The target is S100 calcium binding protein, beta (neural), from Cichlidae.

Target sequence: MMTDLETSMATIIAVFQKYSEREGDKHKLKKGELKDLLHDELPDLMASVNDQAALDSLMESLDTDGDAECNFQEFMAFIATVTVCCHEFFKDEHE

Starting nanobody, numbered sequentially along the chain: QVQLQESGGGLVQPGGSLRLSCAASGLISIFNIMSWYRQAPGKERELVATTYRFLGLTQYADSVKGRFTISRDNAKNTVSLQMNSLKPEDTAVYYCNLRDFRGGLRYEYWGQGTQVTVSS

All structures and binding outcomes here came from prediction, and nothing was measured.

The first candidate made F101W and R102Q in CDR3 of the starting nanobody, and predicted binding was reduced. W101 covered target V84, C85 and E88 as the phenylalanine had, while Q102 gave up a faint contact with target T81. Nearby, binder G103 and G104 lost their backbone hydrogen bonds to T81, suggesting that the loop had been disturbed. The starting design remained the baseline.

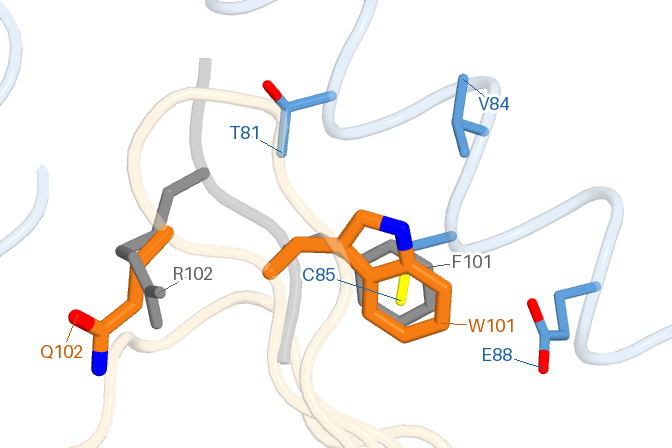
F101W and R102Q near target T81, V84, C85 and E88, with old side chains in gray, new ones in orange and target residues in blue. Dashes in these pictures mark polar contacts in a single prediction; the text goes by what most predictions agree on, which may be fewer bonds.

Pairing I30D in CDR1 with F101S was predicted to be very harmful. Binder I30 had rested on target L58, and F101 on the helix bearing V84 and C85. The candidate had no reliable predicted pose, so its contacts were unknown, but both mutations put small polar groups where hydrophobic ones had met the target.

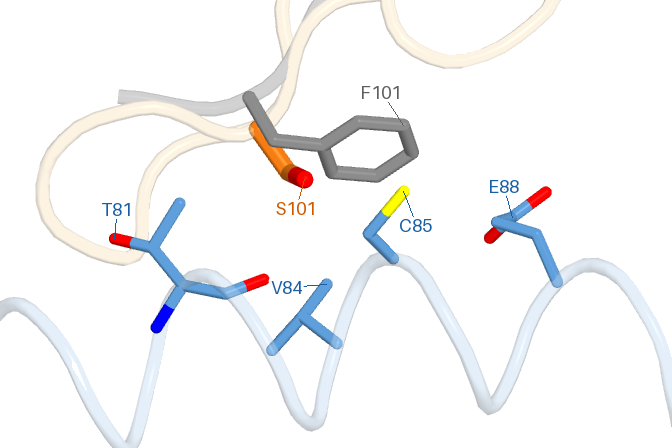
F101S, laid onto the earlier design's pose, beside target T81, V84, C85 and E88.

With F54H in CDR2 and R99H in CDR3, predicted binding was sharply reduced. Binder F54 had sat among target L45, V82, C85 and C86, while R99 formed salt bridges with target E88 and D92. Histidine is more polar than phenylalanine and, unlike arginine, mostly uncharged, so either change could explain why no dependable complex emerged.

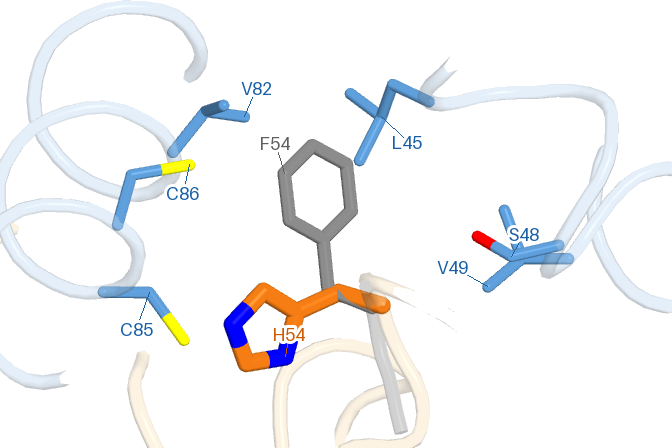
F54H among target L45, S48, V49, V82, C85 and C86.

I33V and G104Y together were predicted to be harmful. Binder I33 had lain against target C85 and E88, whereas the shorter valine only grazed C85. Y104 lost glycine's backbone hydrogen bond to target T81, and its ring found no lasting partner.

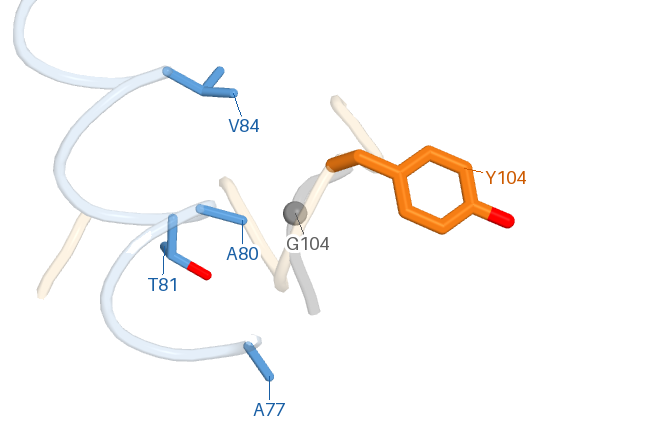
G104Y near target A77, A80, T81 and V84.

Combining Y52H, F54L and R106N greatly reduced predicted binding. In the baseline, binder Y52 lay against target F89 and hydrogen-bonded to D92, F54 occupied the hydrophobic patch around target L45, and R106 paired with target E88. With all these sites altered and no trustworthy pose, the loss could not be assigned to any one.

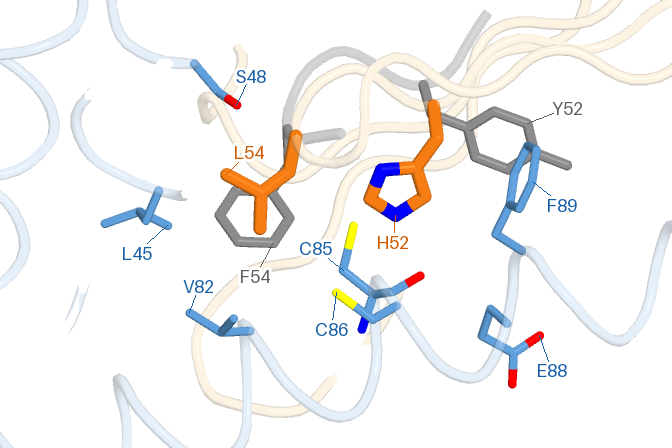
F54L and Y52H with target L45, S48, V82, C85, C86, E88 and F89.

The candidate carrying F54M, R99V and G103S was predicted to be very harmful, and its placement was uncertain. Methionine kept binder position 54 hydrophobic, but valine could not reproduce R99's salt bridges to target E88 and D92. Serine may also have constrained the backbone where G103 had bonded to target T81.

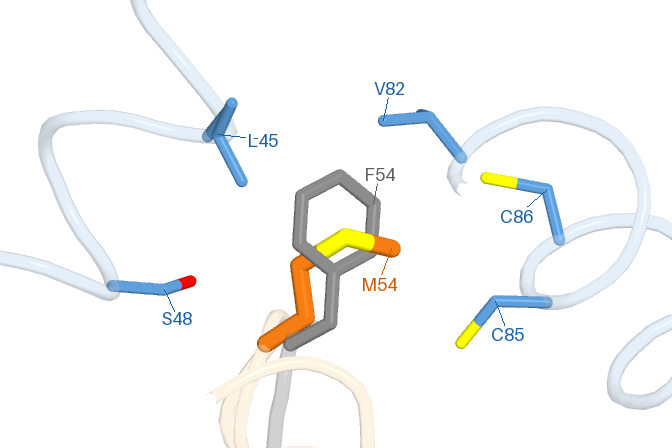
F54M beside target L45, S48, V82, C85 and C86.

F101Y with G104V left predicted binding essentially unchanged. Y101 kept the ring's contacts and added a hydrogen bond to target E88, while V104 traded the backbone bond to target T81 for packing against A80. Gains and losses may have balanced, and neither mutation was kept.

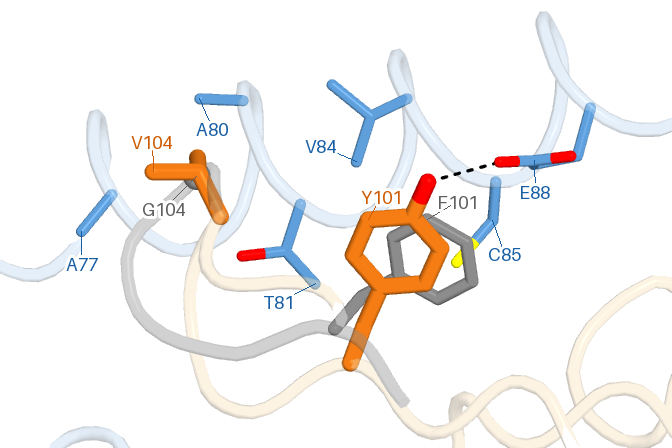
F101Y and G104V near target A77, A80, T81, V84, C85 and E88.

F54I with G104A improved predicted binding. I54 retained contact with target L45 and C85 and the backbone hydrogen bond to S48, but left V82 and C86. A104 only brushed target T81. Elsewhere, binder L47, L55 and Q59 gained contacts with target D92, C86 and E93, respectively, although others were lost. Since both mutated positions touched less of the target, the benefit may have come from how the nanobody settled as a whole. This candidate became the baseline.

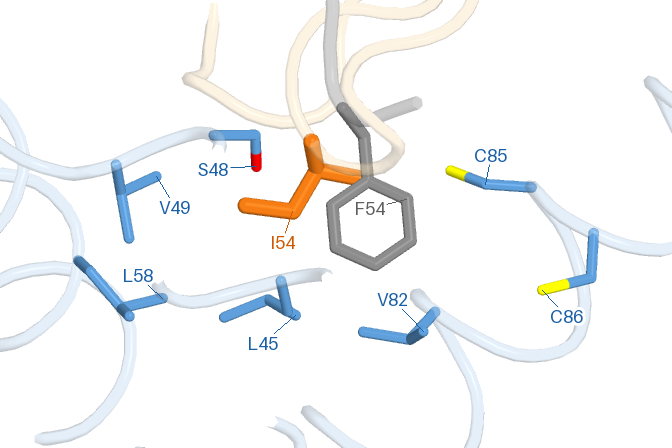
F54I among target L45, S48, V49, L58, V82, C85 and C86.

Introducing I30S and G56E greatly reduced predicted binding, leaving no credible pose. Serine removed the hydrophobic side chain that had met target S57 and L58. Glutamate replaced a CDR2 glycine at the edge of target S48, and its charge may have been unwelcome on this acidic protein.

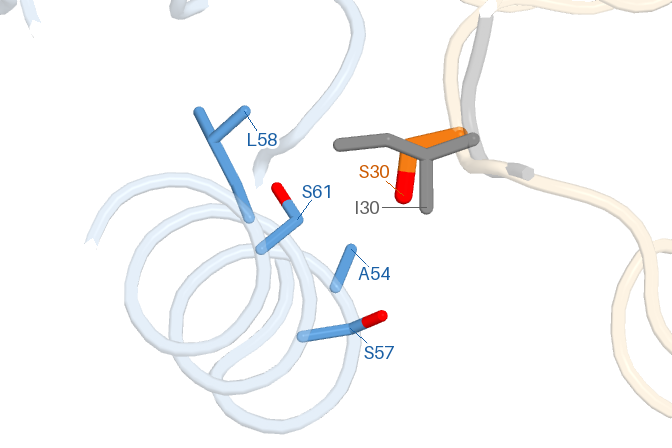
I30S near target A54, S57, L58 and S61.

R53I, Q59H and R106N were together predicted to be very harmful. Binder R53 had only skimmed target S48 and A54, Q59 had lain against target F89 and E93, and R106 had formed a salt bridge with target E88. No reliable pose was available, but removing two arginines plausibly weakened attraction to the acidic surface.

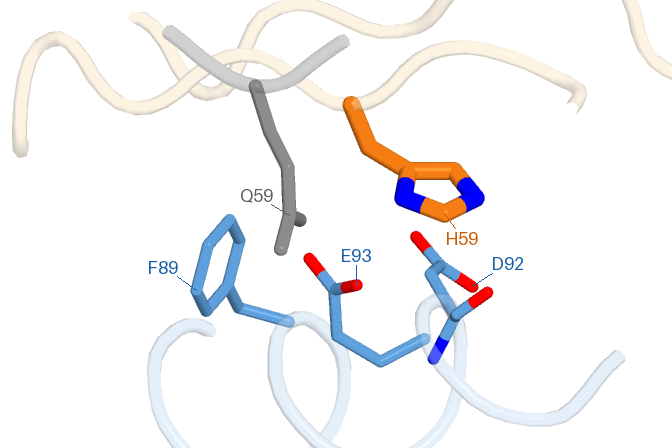
Q59H beside target F89, D92 and E93.

Y52L and L55F, both in CDR2, were predicted to be helpful. L52 gave up tyrosine's hydrogen bond to target D92 and sat against C86 and F89. Position 55 went from touching target C85 and C86 to spanning D44, L45 and C86, with a backbone hydrogen bond to S48. Binder I33 and T50 also gained contact with target F89, so better hydrophobic packing may have outweighed the lost bond. Both mutations entered the baseline.

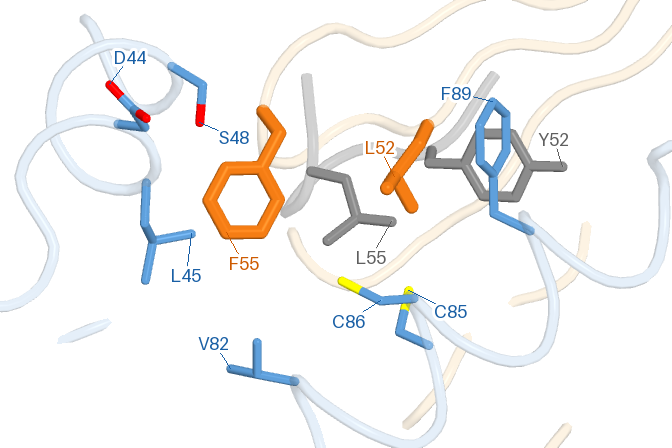
L55F and Y52L with target D44, L45, S48, V82, C85, C86 and F89.

Predicted binding was reduced by G56R with F101R. R56 reached further than glycine, meeting target S48 and hydrogen-bonding to the backbone of target A47. R101 formed a salt bridge with target E88 but lost the ring's packing on V84 and C85. The new polar contacts apparently did not make up for the hydrophobic ones surrendered.

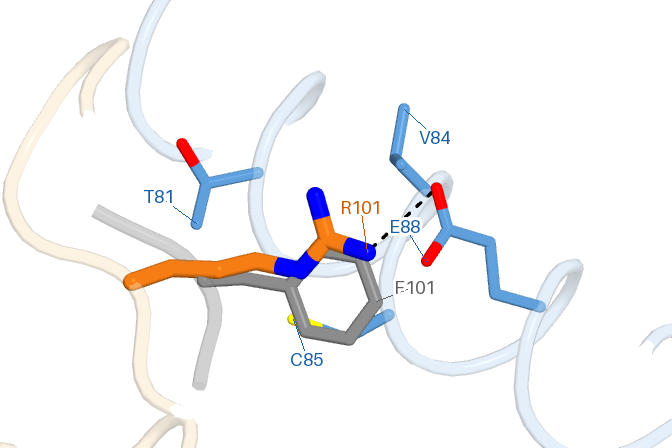
F101R near target T81, V84, C85 and E88.

I33V with F55A was predicted to be harmless, though no improvement. V33 kept target F89 and let go of E88. A55 lost target D44 and C86 but stayed against L45, now bonding to it backbone to backbone. Binder I30, F31 and I54 found new contacts, which may have compensated for the missing ring. The baseline stayed as it was.

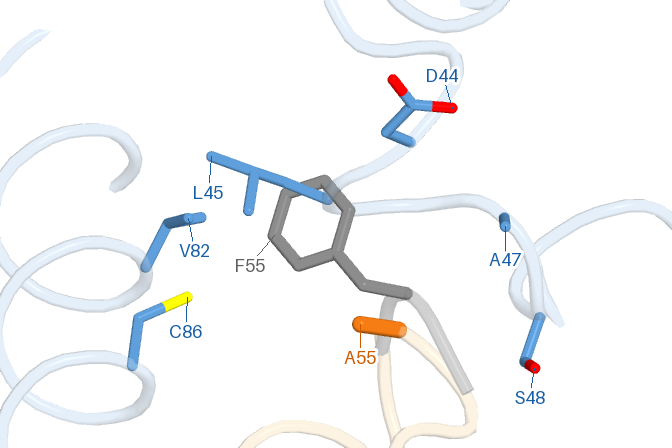
F55A among target D44, L45, A47, S48, V82 and C86.

The pair I54T and L57F reduced predicted binding. T54 still touched target L45, and F57 met target F89 and F90 as leucine had. However, binder T50 lost its hydrogen bond to target D92, and binder R53 its salt bridge to target D51. A more polar residue against L45 or a bulkier one against F89 could have unsettled CDR2.

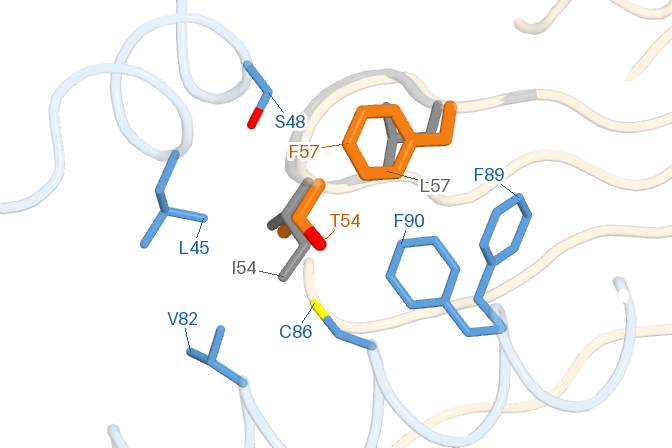
I54T and L57F with target L45, S48, V82, C86, F89 and F90.

F31I, F101Y and R106G were predicted to be harmful in combination. I31 preserved contact with target F78, T81, V82 and C85, and Y101 with V84, C85 and E88. G106 lost the salt bridge to target E88, and the links from binder T50 and R99 to target D92 and from binder R53 to target D51 also broke. The damage thus seemed mainly polar.

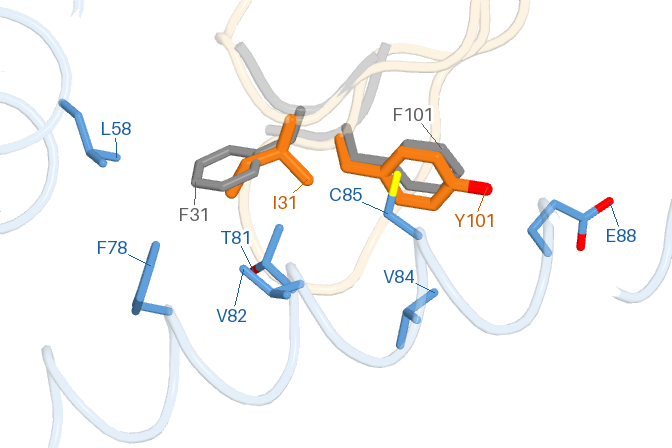
F31I and F101Y near target L58, F78, T81, V82, V84, C85 and E88.

Changing CDR1 with I30A and I33M reduced predicted binding. A30 kept target A54 and gained a backbone hydrogen bond to target S57, but no longer reached L58. M33 met target E88 and F89 as isoleucine had, while binder F31 lost target C85. Thinner hydrophobic coverage was a plausible cause.

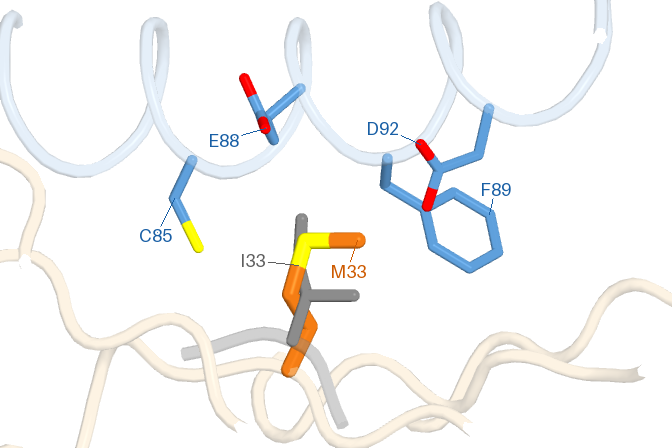
I33M beside target C85, E88, F89 and D92.

With L57G, G103L and R106K, predicted binding was improved. G57 largely withdrew from target F89 and F90. L103 made a backbone hydrogen bond to target T81, which glycine had scarcely touched in the baseline, and binder A104 gained contact with target A80. K106 kept the salt bridge to target E88 with less packing. A better seated CDR3 may explain the gain, though no mutation was tested alone. All three joined the baseline.

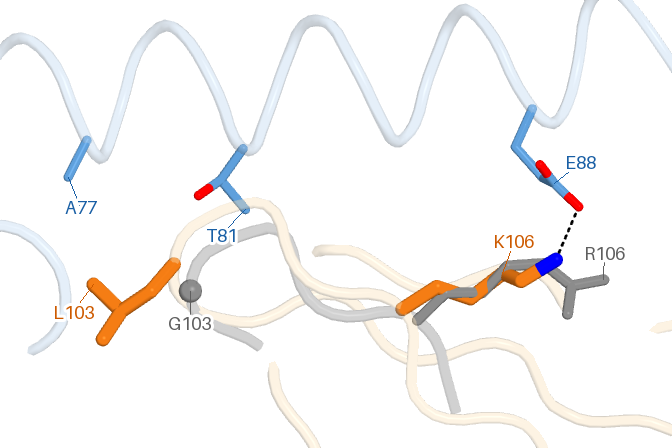
G103L and R106K near target A77, T81 and E88.

I33L with A104P was predicted to be harmful. L33 retained target E88 and F89, but P104 lost alanine's contact with target A80 and its hydrogen bond to T81. Binder L103 lost its bond to T81 too. Proline lacks a backbone NH and restricts loop shape, which may account for these losses.

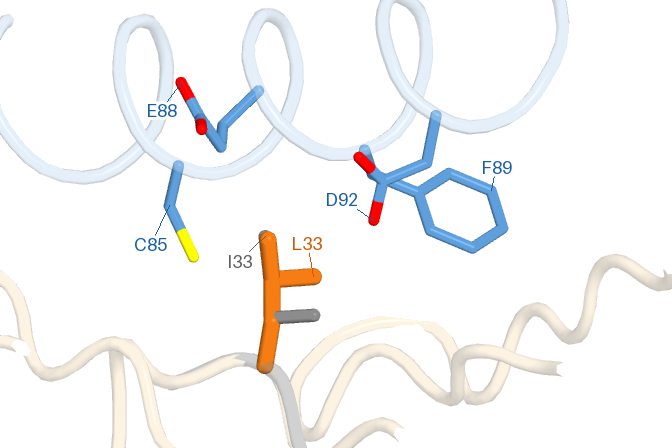
I33L beside target C85, E88, F89 and D92.

T50I and F101W reduced predicted binding. In CDR2, I50 still touched target F89 and D92 but lacked threonine's hydroxyl for bonding to D92. W101 reached no new target residues, while binder F31 lost target C85 and binder L103 its bond to target T81. Backbone bonding to T81 had also suffered in the earlier tryptophan candidate, hinting that the larger ring displaced the loop.

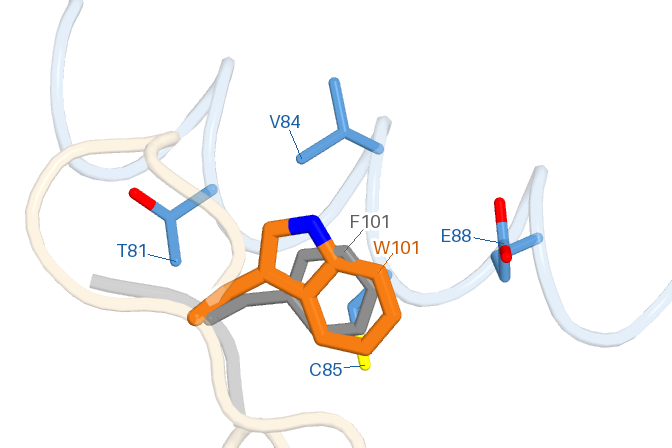
F101W near target T81, V84, C85 and E88.

The best design carried Y52L, F54I, L55F, L57G, G103L, G104A and R106K. Its predicted binding was greatly improved over the start, and its interface was modelled with confidence.

Final sequence: QVQLQESGGGLVQPGGSLRLSCAASGLISIFNIMSWYRQAPGKERELVATTLRIFGGTQYADSVKGRFTISRDNAKNTVSLQMNSLKPEDTAVYYCNLRDFRLALKYEYWGQGTQVTVSS

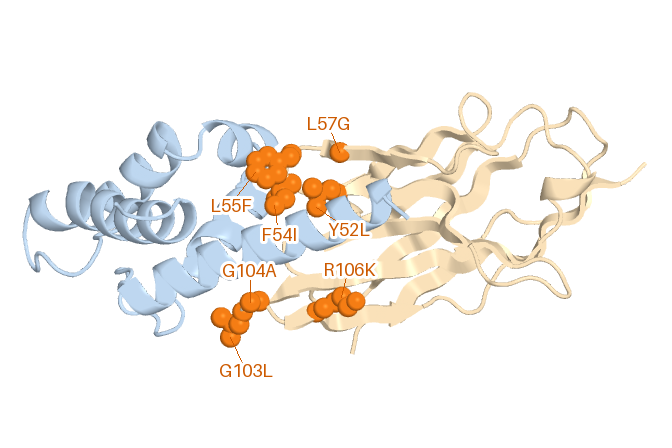
The whole final complex, with the target in pale blue, the binder in pale orange and side chains that differ from the start as orange spheres.

On this target, the predictions favor hydrophobic packing bordered by positive charge. The nonpolar contacts came from binder I30 on target L58, F31 on F78, V82 and C85, and F101 on V84 and C85. Binder I33 and L52 met target F89, while I54 and F55 met target L45. Position 101 appeared best served by a six-membered aromatic ring, whereas position 55 tolerated alanine alongside I33V and position 57 needed no side chain in the best design.

For the target's acidic residues, the predictions favor arginine at binder position 99 for E88 and D92, arginine or lysine at 106 for E88, arginine at 53 for D51, and a hydroxyl at 50 for D92. Positions 103 and 104 should leave the backbone able to bond to target T81, as leucine and alanine did.

The changes to avoid are polar residues at binder positions 30 and 54, loss of positive charge at 99 or 106, tryptophan, serine or arginine at 101, and tyrosine or proline at 104. Each was seen only alongside other mutations, so these cautions remain inferences from predicted binding.